Target, a TetR family transcriptional regulator from Gammaproteobacteria: MPHMEMRADTAQRRRLLLDAADEVFCAHGVLAPLELVVERAGLGRATLYRHFADRTELMAALLERGLDGLEGCAREIGTRPDGLFLLMYDVAEHIAMSAPLADYWRSMPREHPMMDAAHTRAMAILLPFLQRAITAGLCRADLSEQDLALAMDMLGACQRGSDETERKALAQRGCRLLCHALATPAAAAAL

Starting design, a 65-residue minibinder: MDEEEYKALASVTLDDVVAAVEAGKTPEEKRRRFRRFRRALFRRHRNSGSYRIAVAFLASFLGRF

Co-folded model of the target and the binder:
């Protein structure tokens, strides 16, 4: 039997790297040099690459952790009929705080299995909100899954702003326009 | 669950009941309640890099569809 105590140290180092990456990317954006992650974790570069073969694997692991957080956000919203709009504003406000992270995701290979799994998981989180809004008469009944995906992608346009103040303004305006386009006229008045 | 997390969940549940009871309120009043809930929700994840990574992934969906 292998020594389980030695494996616990390996799992702890992986967790330290992910925690450091979360802190570094929160403070400096997700395009920050991986050297900052290594430095923050107090580990060596070789240890980083032992756990994550490349930046793609590190980002995928952080994405899964972030999707756990998004599921938590979805549970907080619950079954509110207006929950889709709450979620869209939350997305808009968070992406406005970061430099061009959406472009990073768009540059990834389309056929990457971890990206496909993440896409499926993310849509499973979002679709119930769209369905509840349609059922409640808050959203247009002719909206599809593809319309929702397009609307979310269009929110990413706010990252073209030159600084955080401009990105926040673009995100608020863009999100309002998109929510108005998805909502019925009566619902839009309350958003 | 810590005290702050419990209070956030309780606030969400209460707001849902209040919104349902107050159906028919003016659009302006509905907007104020909507913004209040939005601010409470935002506070929970404002300092999470992994959350920003996930929401930006949502904001790139067309390239994946």
């Amino acid at each position: 039997m292998p020594h389980m105590e030695m494996r616990a140290d390996t799992a702890q180092r992986r967790r330290l790297l992910l925690d450091a990456a979360d802190e570094v990317f929160c403070a400096h954006g997700v395009l920050a040099p991986l050297e900052l992650v290594v430095e923050r974790a107090g580990l060596g570069r070789a240890t980083l690459y032992r756990h994550f073969a490349d930046r793609t694997e590190l980002m995928a692991a952080l994405l899964e952790r972030g999707l756990d957080g998004l599921e938590g956000c979805a549970r907080e919203i619950g079954t509110r009929p207006d929950g889709l709009f709450l979620l869209m504003y939350d997305v808009a406000e968070h992406i406005a705080m970061s430099a061009p992270l959406a472009d990073y995701w768009r540059s990834m290979p389309r056929e990457h299995p971890m990206m496909d799994a993440a896409h499926t998981r993310a849509m499973a989180i979002l679709l119930p909100f769209l369905q509840r809004a349609i059922t409640a008469g808050l959203c247009r009944a002719d909206l599809s899954e593809q319309d929702l995906a397009l609307a979310m992608d269009m929110l990413g346009a706010c990252q073209r702003g030159s600084d955080e103040t401009e990105r926040k303004a673009l995100a608020q305006r863009g999100c309002r326009l998109l929510c108005h386009a998805l909502a019925t006229p009566a619902a839009a008045a309350a958003l | 669950m810590d005290e702050e997390e419990y209070k956030a969940l309780a606030s969400v549940t209460l707001d849902d009941v209040v919104a349902a009871v107050e159906a028919g309120k003016t659009p302006e009043e509905k907007r104020r309640r909507f913004r209040r809930f939005r601010r409470a929700l935002f506070r929970r994840h404002r300092n999470s890099g992994s959350y920003r990574i996930a929401v930006a992934f949502l904001a790139s969906f067309l390239g994946r569809f």

The site was mostly helical. Binder helix 3 lay across target I77, L86 and Y89, with salt bridges to target E76 and E93. Binder helix 4 sat among largely hydrophobic target residues, including L63, L70, I95, W105 and M152.

All structures and outcomes here were computed, not measured. Each mutant carried one substitution in the binder and was compared with the parent, the best design up to that point.

## Mutant 1: S60D

S60D, in helix 4, was predicted to be tolerated, ranking about level with the parent. Serine had rested against target A102. Aspartate formed a salt bridge with target R106 and a hydrogen bond to the backbone of target D103, but also came near the negative charge of D103. Attraction and repulsion may have offset each other. The parent was retained.

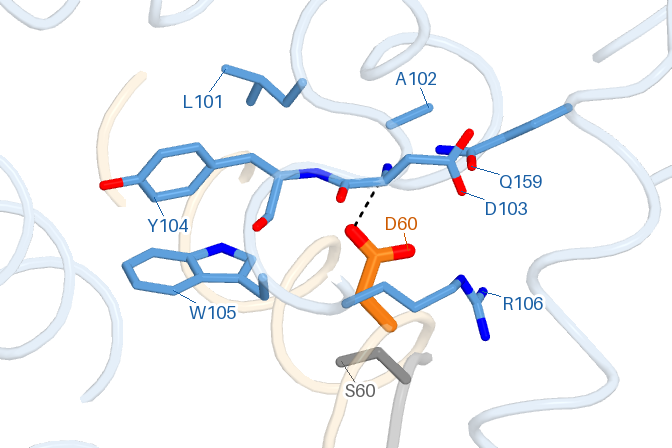
S60D near target A102, D103 and R106, with the old side chain gray, the new one orange and target residues blue. In every panel, a dashed line is a polar contact in that particular model; the description keeps to bonds found in a majority of the models.

## Mutant 2: F65R

F65R, at the C-terminus, left the ranking essentially unchanged. Phenylalanine had touched target Q146 and A149, whereas arginine paired with target D116 and lay against H119. One set of contacts apparently replaced another of similar worth, and the substitution was not kept.

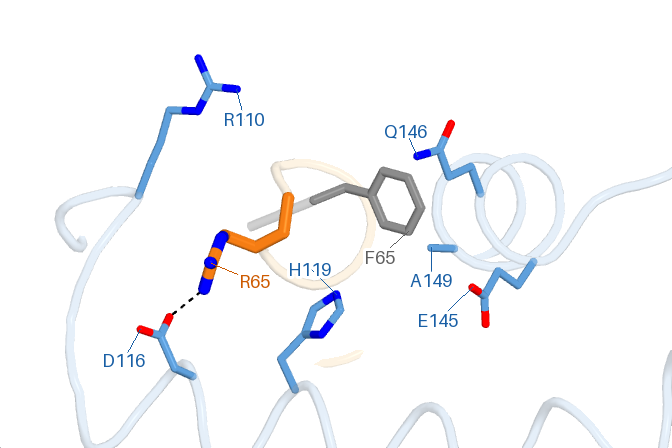
F65R with target D116, H119, Q146 and A149.

## Mutant 3: V55A

V55A, in helix 4, ranked higher and became the parent. Valine had contacted target V91, H94 and I95, and alanine kept H94 and I95. Nearby, binder R52 gained a salt bridge to target D22 and binder S50 a hydrogen bond to target R65, while backbone hydrogen bonds to D22 were lost. The smaller side chain may have let the helix settle differently.

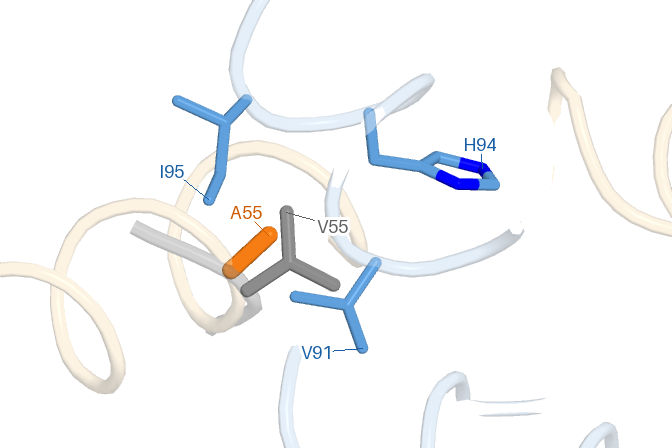
V55A beside target V91, H94 and I95.

## Mutant 4: L58I

One turn further along, L58I gave a better predicted binder and was carried forward with V55A. Leucine had reached target L70, V91, L126 and M152, but isoleucine met only M152. Binder R52 meanwhile gained contacts with target M97 and S98, and binder I53 with target L101. The benefit may therefore have come from the seating of the helix as a whole.

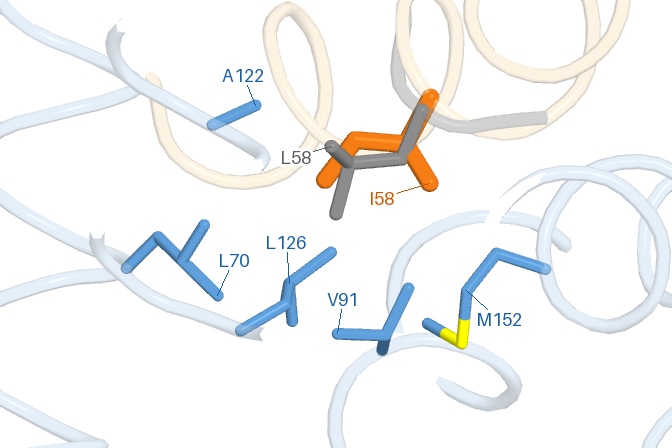
L58I among target L70, V91, L126 and M152.

## Mutant 5: R38F

R38F, in helix 3, was predicted to be severely damaging. Arginine had lain against target Y89. With phenylalanine the binder could not be placed reliably, so no new contacts could be read. A rigid, uncharged ring was perhaps a poor replacement for a flexible cation near target E93.

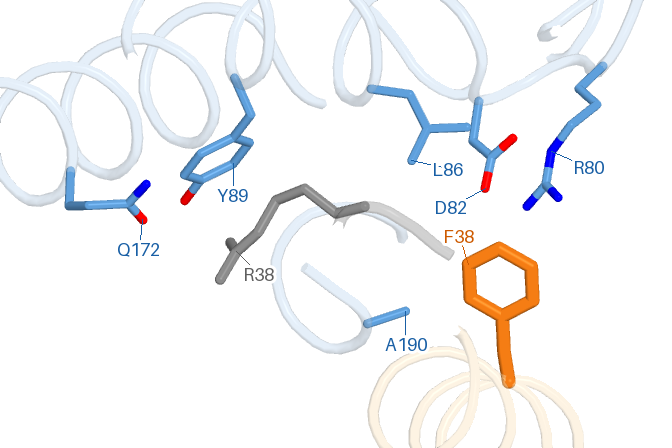
R38F superposed on the parent's pose, near target L86, Y89 and Q172.

## Mutant 6: V17I

V17I, in helix 2, ranked lower. Neither side chain made a lasting contact with the target, although binder S50 lost its hydrogen bond to target D22. The contacts did not explain how this small addition acted at a distance.

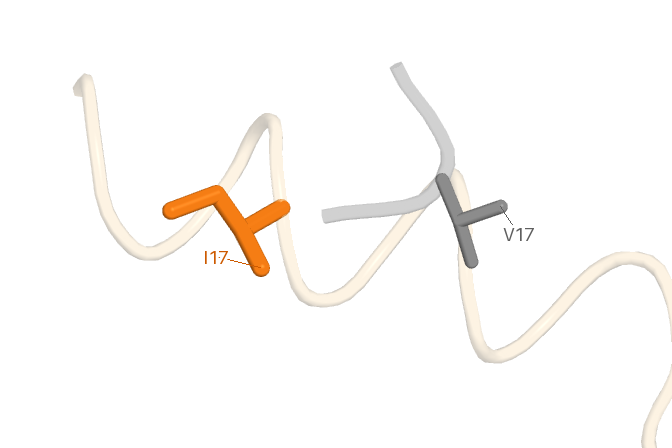
V17I, with the parent superposed on the mutant's pose and no target residue close enough to draw.

## Mutant 7: S48D

S48D, in the loop before helix 4, made a poorer predicted binder. Serine had no regular partner, and aspartate only grazed target G69. Binder S50, Y51 and R52 lost contacts with target D22, V91 and M97, respectively, which suggested that the new charge had disturbed the loop and its neighbors.

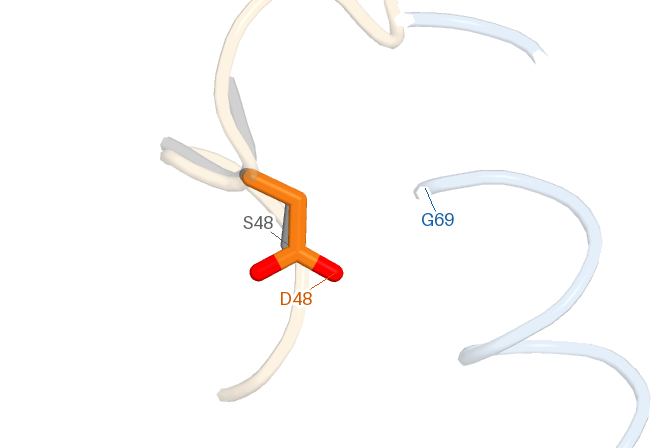
S48D beside target G69.

## Mutant 8: S60V

The helix 4 mutant S60V ranked far worse. In this parent serine touched target R106, and valine added A102 and W105, but binder Y51 lost its packing against target C73 and V91. Since aspartate had been tolerated in an earlier parent, size alone seemed an unlikely cause. A nonpolar, β-branched side chain may have shifted the helix.

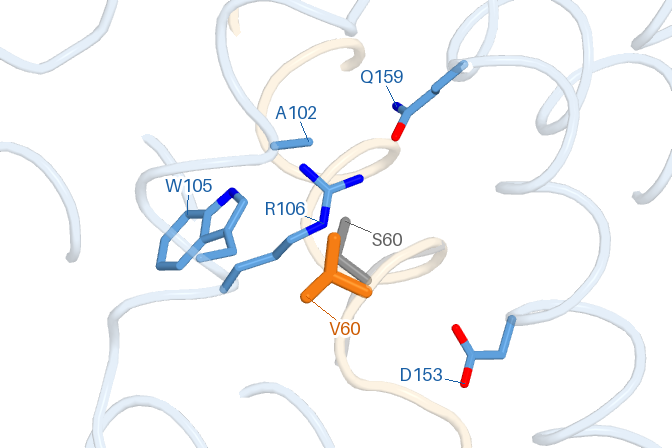
S60V with target A102, W105 and R106.

## Mutant 9: I58W

I58W, also in helix 4, produced a much poorer predicted binder. Tryptophan kept isoleucine's contact with target M152 and extended to A122 and L126, while binder Y51 came away from target G69 and C73. The bulky ring probably made its contacts at the expense of the fit elsewhere. As with leucine, reaching further here went with a lower rank.

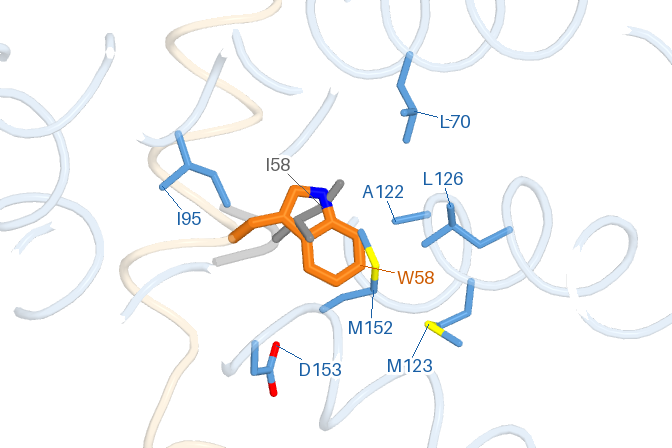
I58W among target A122, L126 and M152.

## Mutant 10: F34S

With F34S, in helix 3, the design ranked far lower. Phenylalanine had occupied a hydrophobic patch formed by target F85, L86, Y89 and L191. The serine mutant yielded no trustworthy model of the complex, consistent with a small polar group being unable to replace an aromatic anchor.

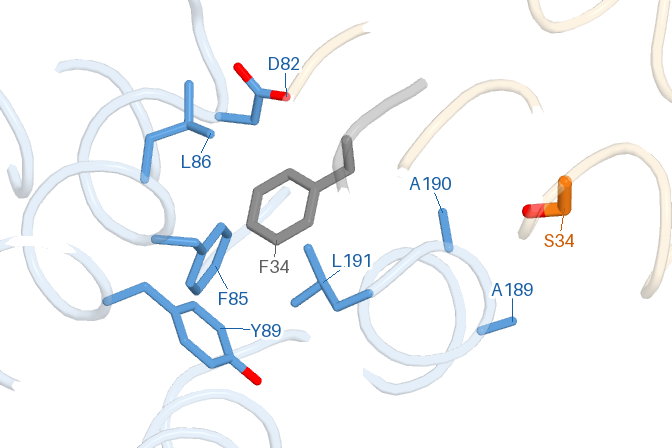
F34S superposed on the parent's pose, near target F85, L86, Y89 and L191.

## Mutant 11: F42L

F42L, further along helix 3, was predicted to be damaging. The ring had covered target E93, H94 and M97, whereas leucine lay against target Y89 and D90. Binder H45 also traded its backbone hydrogen bond with target H94 for a hydrogen bond to D90. Hydrophobicity without the ring's shape seemed insufficient to hold the original arrangement.

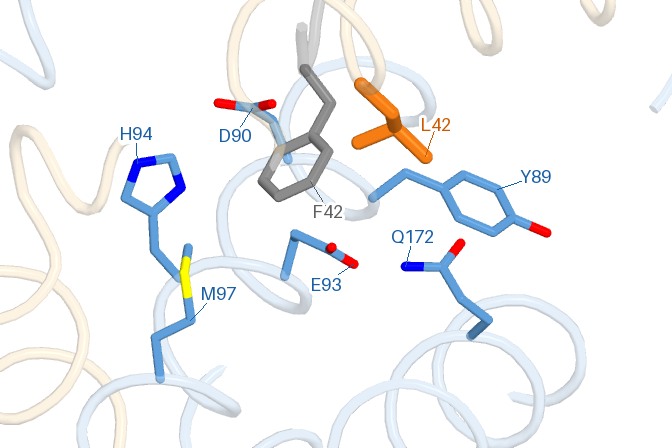
F42L with target Y89, D90, E93, H94 and M97.

## Mutant 12: R35Y

R35Y, in helix 3, ranked far below the parent. Arginine had only brushed target L191, yet with tyrosine the binder's placement became uncertain. So slight a contact did not explain so large an effect, although the positive charge may have mattered beside the target's C-terminus.

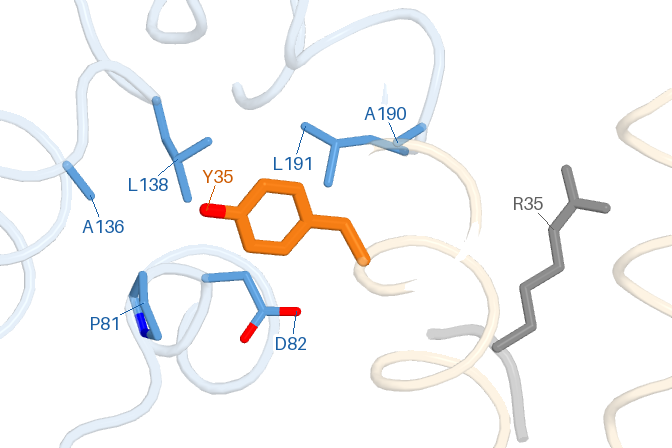
R35Y superposed on the parent's pose, near target D82, A190 and L191.

## Mutant 13: R52M

R52M, near the start of helix 4, was predicted to be strongly damaging. Methionine preserved arginine's packing against target C26, H94, M97 and S98, but the salt bridge to target D22 and the backbone hydrogen bond with S98 disappeared. Because the packing survived, these polar interactions were the likeliest source of the difference.

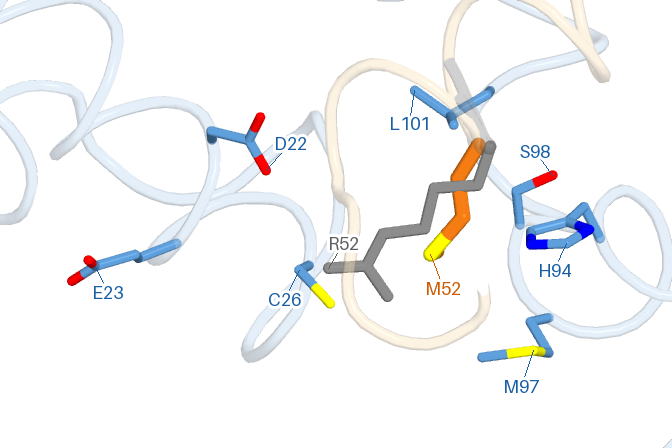
R52M with target D22, C26, H94, M97 and S98.

## Mutant 14: T26D

T26D, in the loop before helix 3, was predicted to be advantageous and joined V55A and L58I in the parent. Neither residue engaged the target steadily. Elsewhere, binder R35 gained a hydrogen bond to the backbone of target L191, and binder I58 reached target V91. Aspartate can stabilize the start of a helix, which offered a possible indirect explanation that the contacts could not establish.

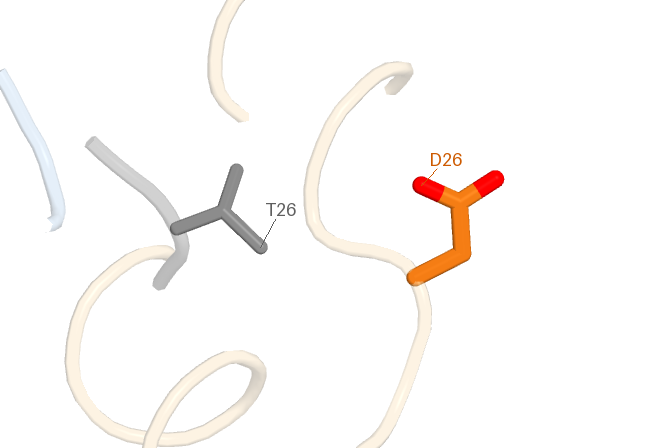
T26D, with the parent superposed on the mutant's pose and no target residue close enough to draw.

## Mutant 15: V12I

V12I, in the loop after helix 1, ranked about the same and was not adopted. Both residues made a backbone hydrogen bond with target R80, an interaction apparently indifferent to the extra carbon.

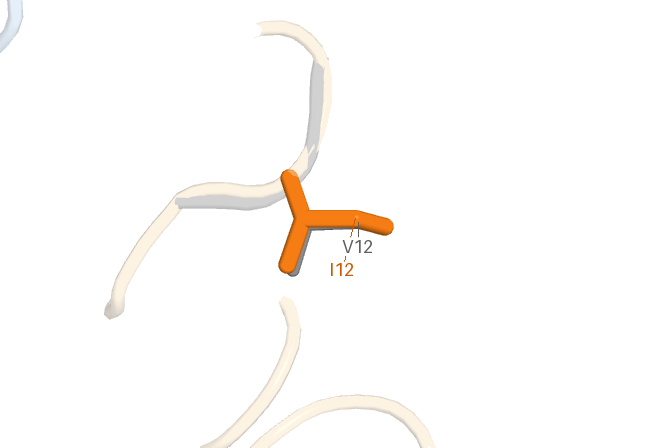
V12I in close-up, with no target residue drawn.

## What the target wants from a binder

The best design combined T26D, V55A and L58I, and ranked far better than the start, with a confidently predicted interface.

Its sequence was: MDEEEYKALASVTLDDVVAAVEAGKDPEEKRRRFRRFRRALFRRHRNSGSYRIAAAFIASFLGRF

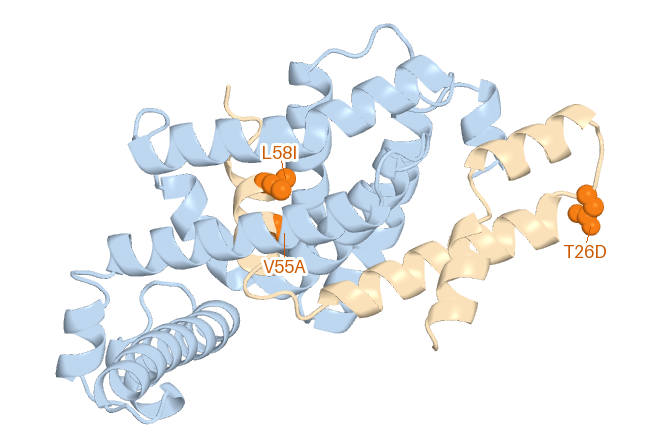
The final complex, with the target pale blue, the binder pale orange and the side chains changed by T26D, V55A and L58I as orange spheres.

Binder helices 3 and 4 carried most of the interface. On helix 3, the predictions favored phenylalanine at 34, facing the hydrophobic patch around target L86, and at 42, over target H94 and M97. They also favored arginine over the aromatic replacements tried at binder positions 35 and 38, and aspartate over threonine at 26 in the preceding loop.

On helix 4, the predictions favored arginine at 52, which could both pack and pair with target D22, a small alanine at 55, a compact isoleucine at 58, and a small polar residue at 60. Binder Y51, I53 and F57 also packed extensively, though none was varied.

The models argued against shrinking the helix 3 phenylalanines, removing the charge at binder position 52, and placing tryptophan at 58 or valine at 60. Those last two substitutions added local contacts while binder Y51 lost some of its own, so the predictions appeared to favor a well-seated helix over extra packing at any one position.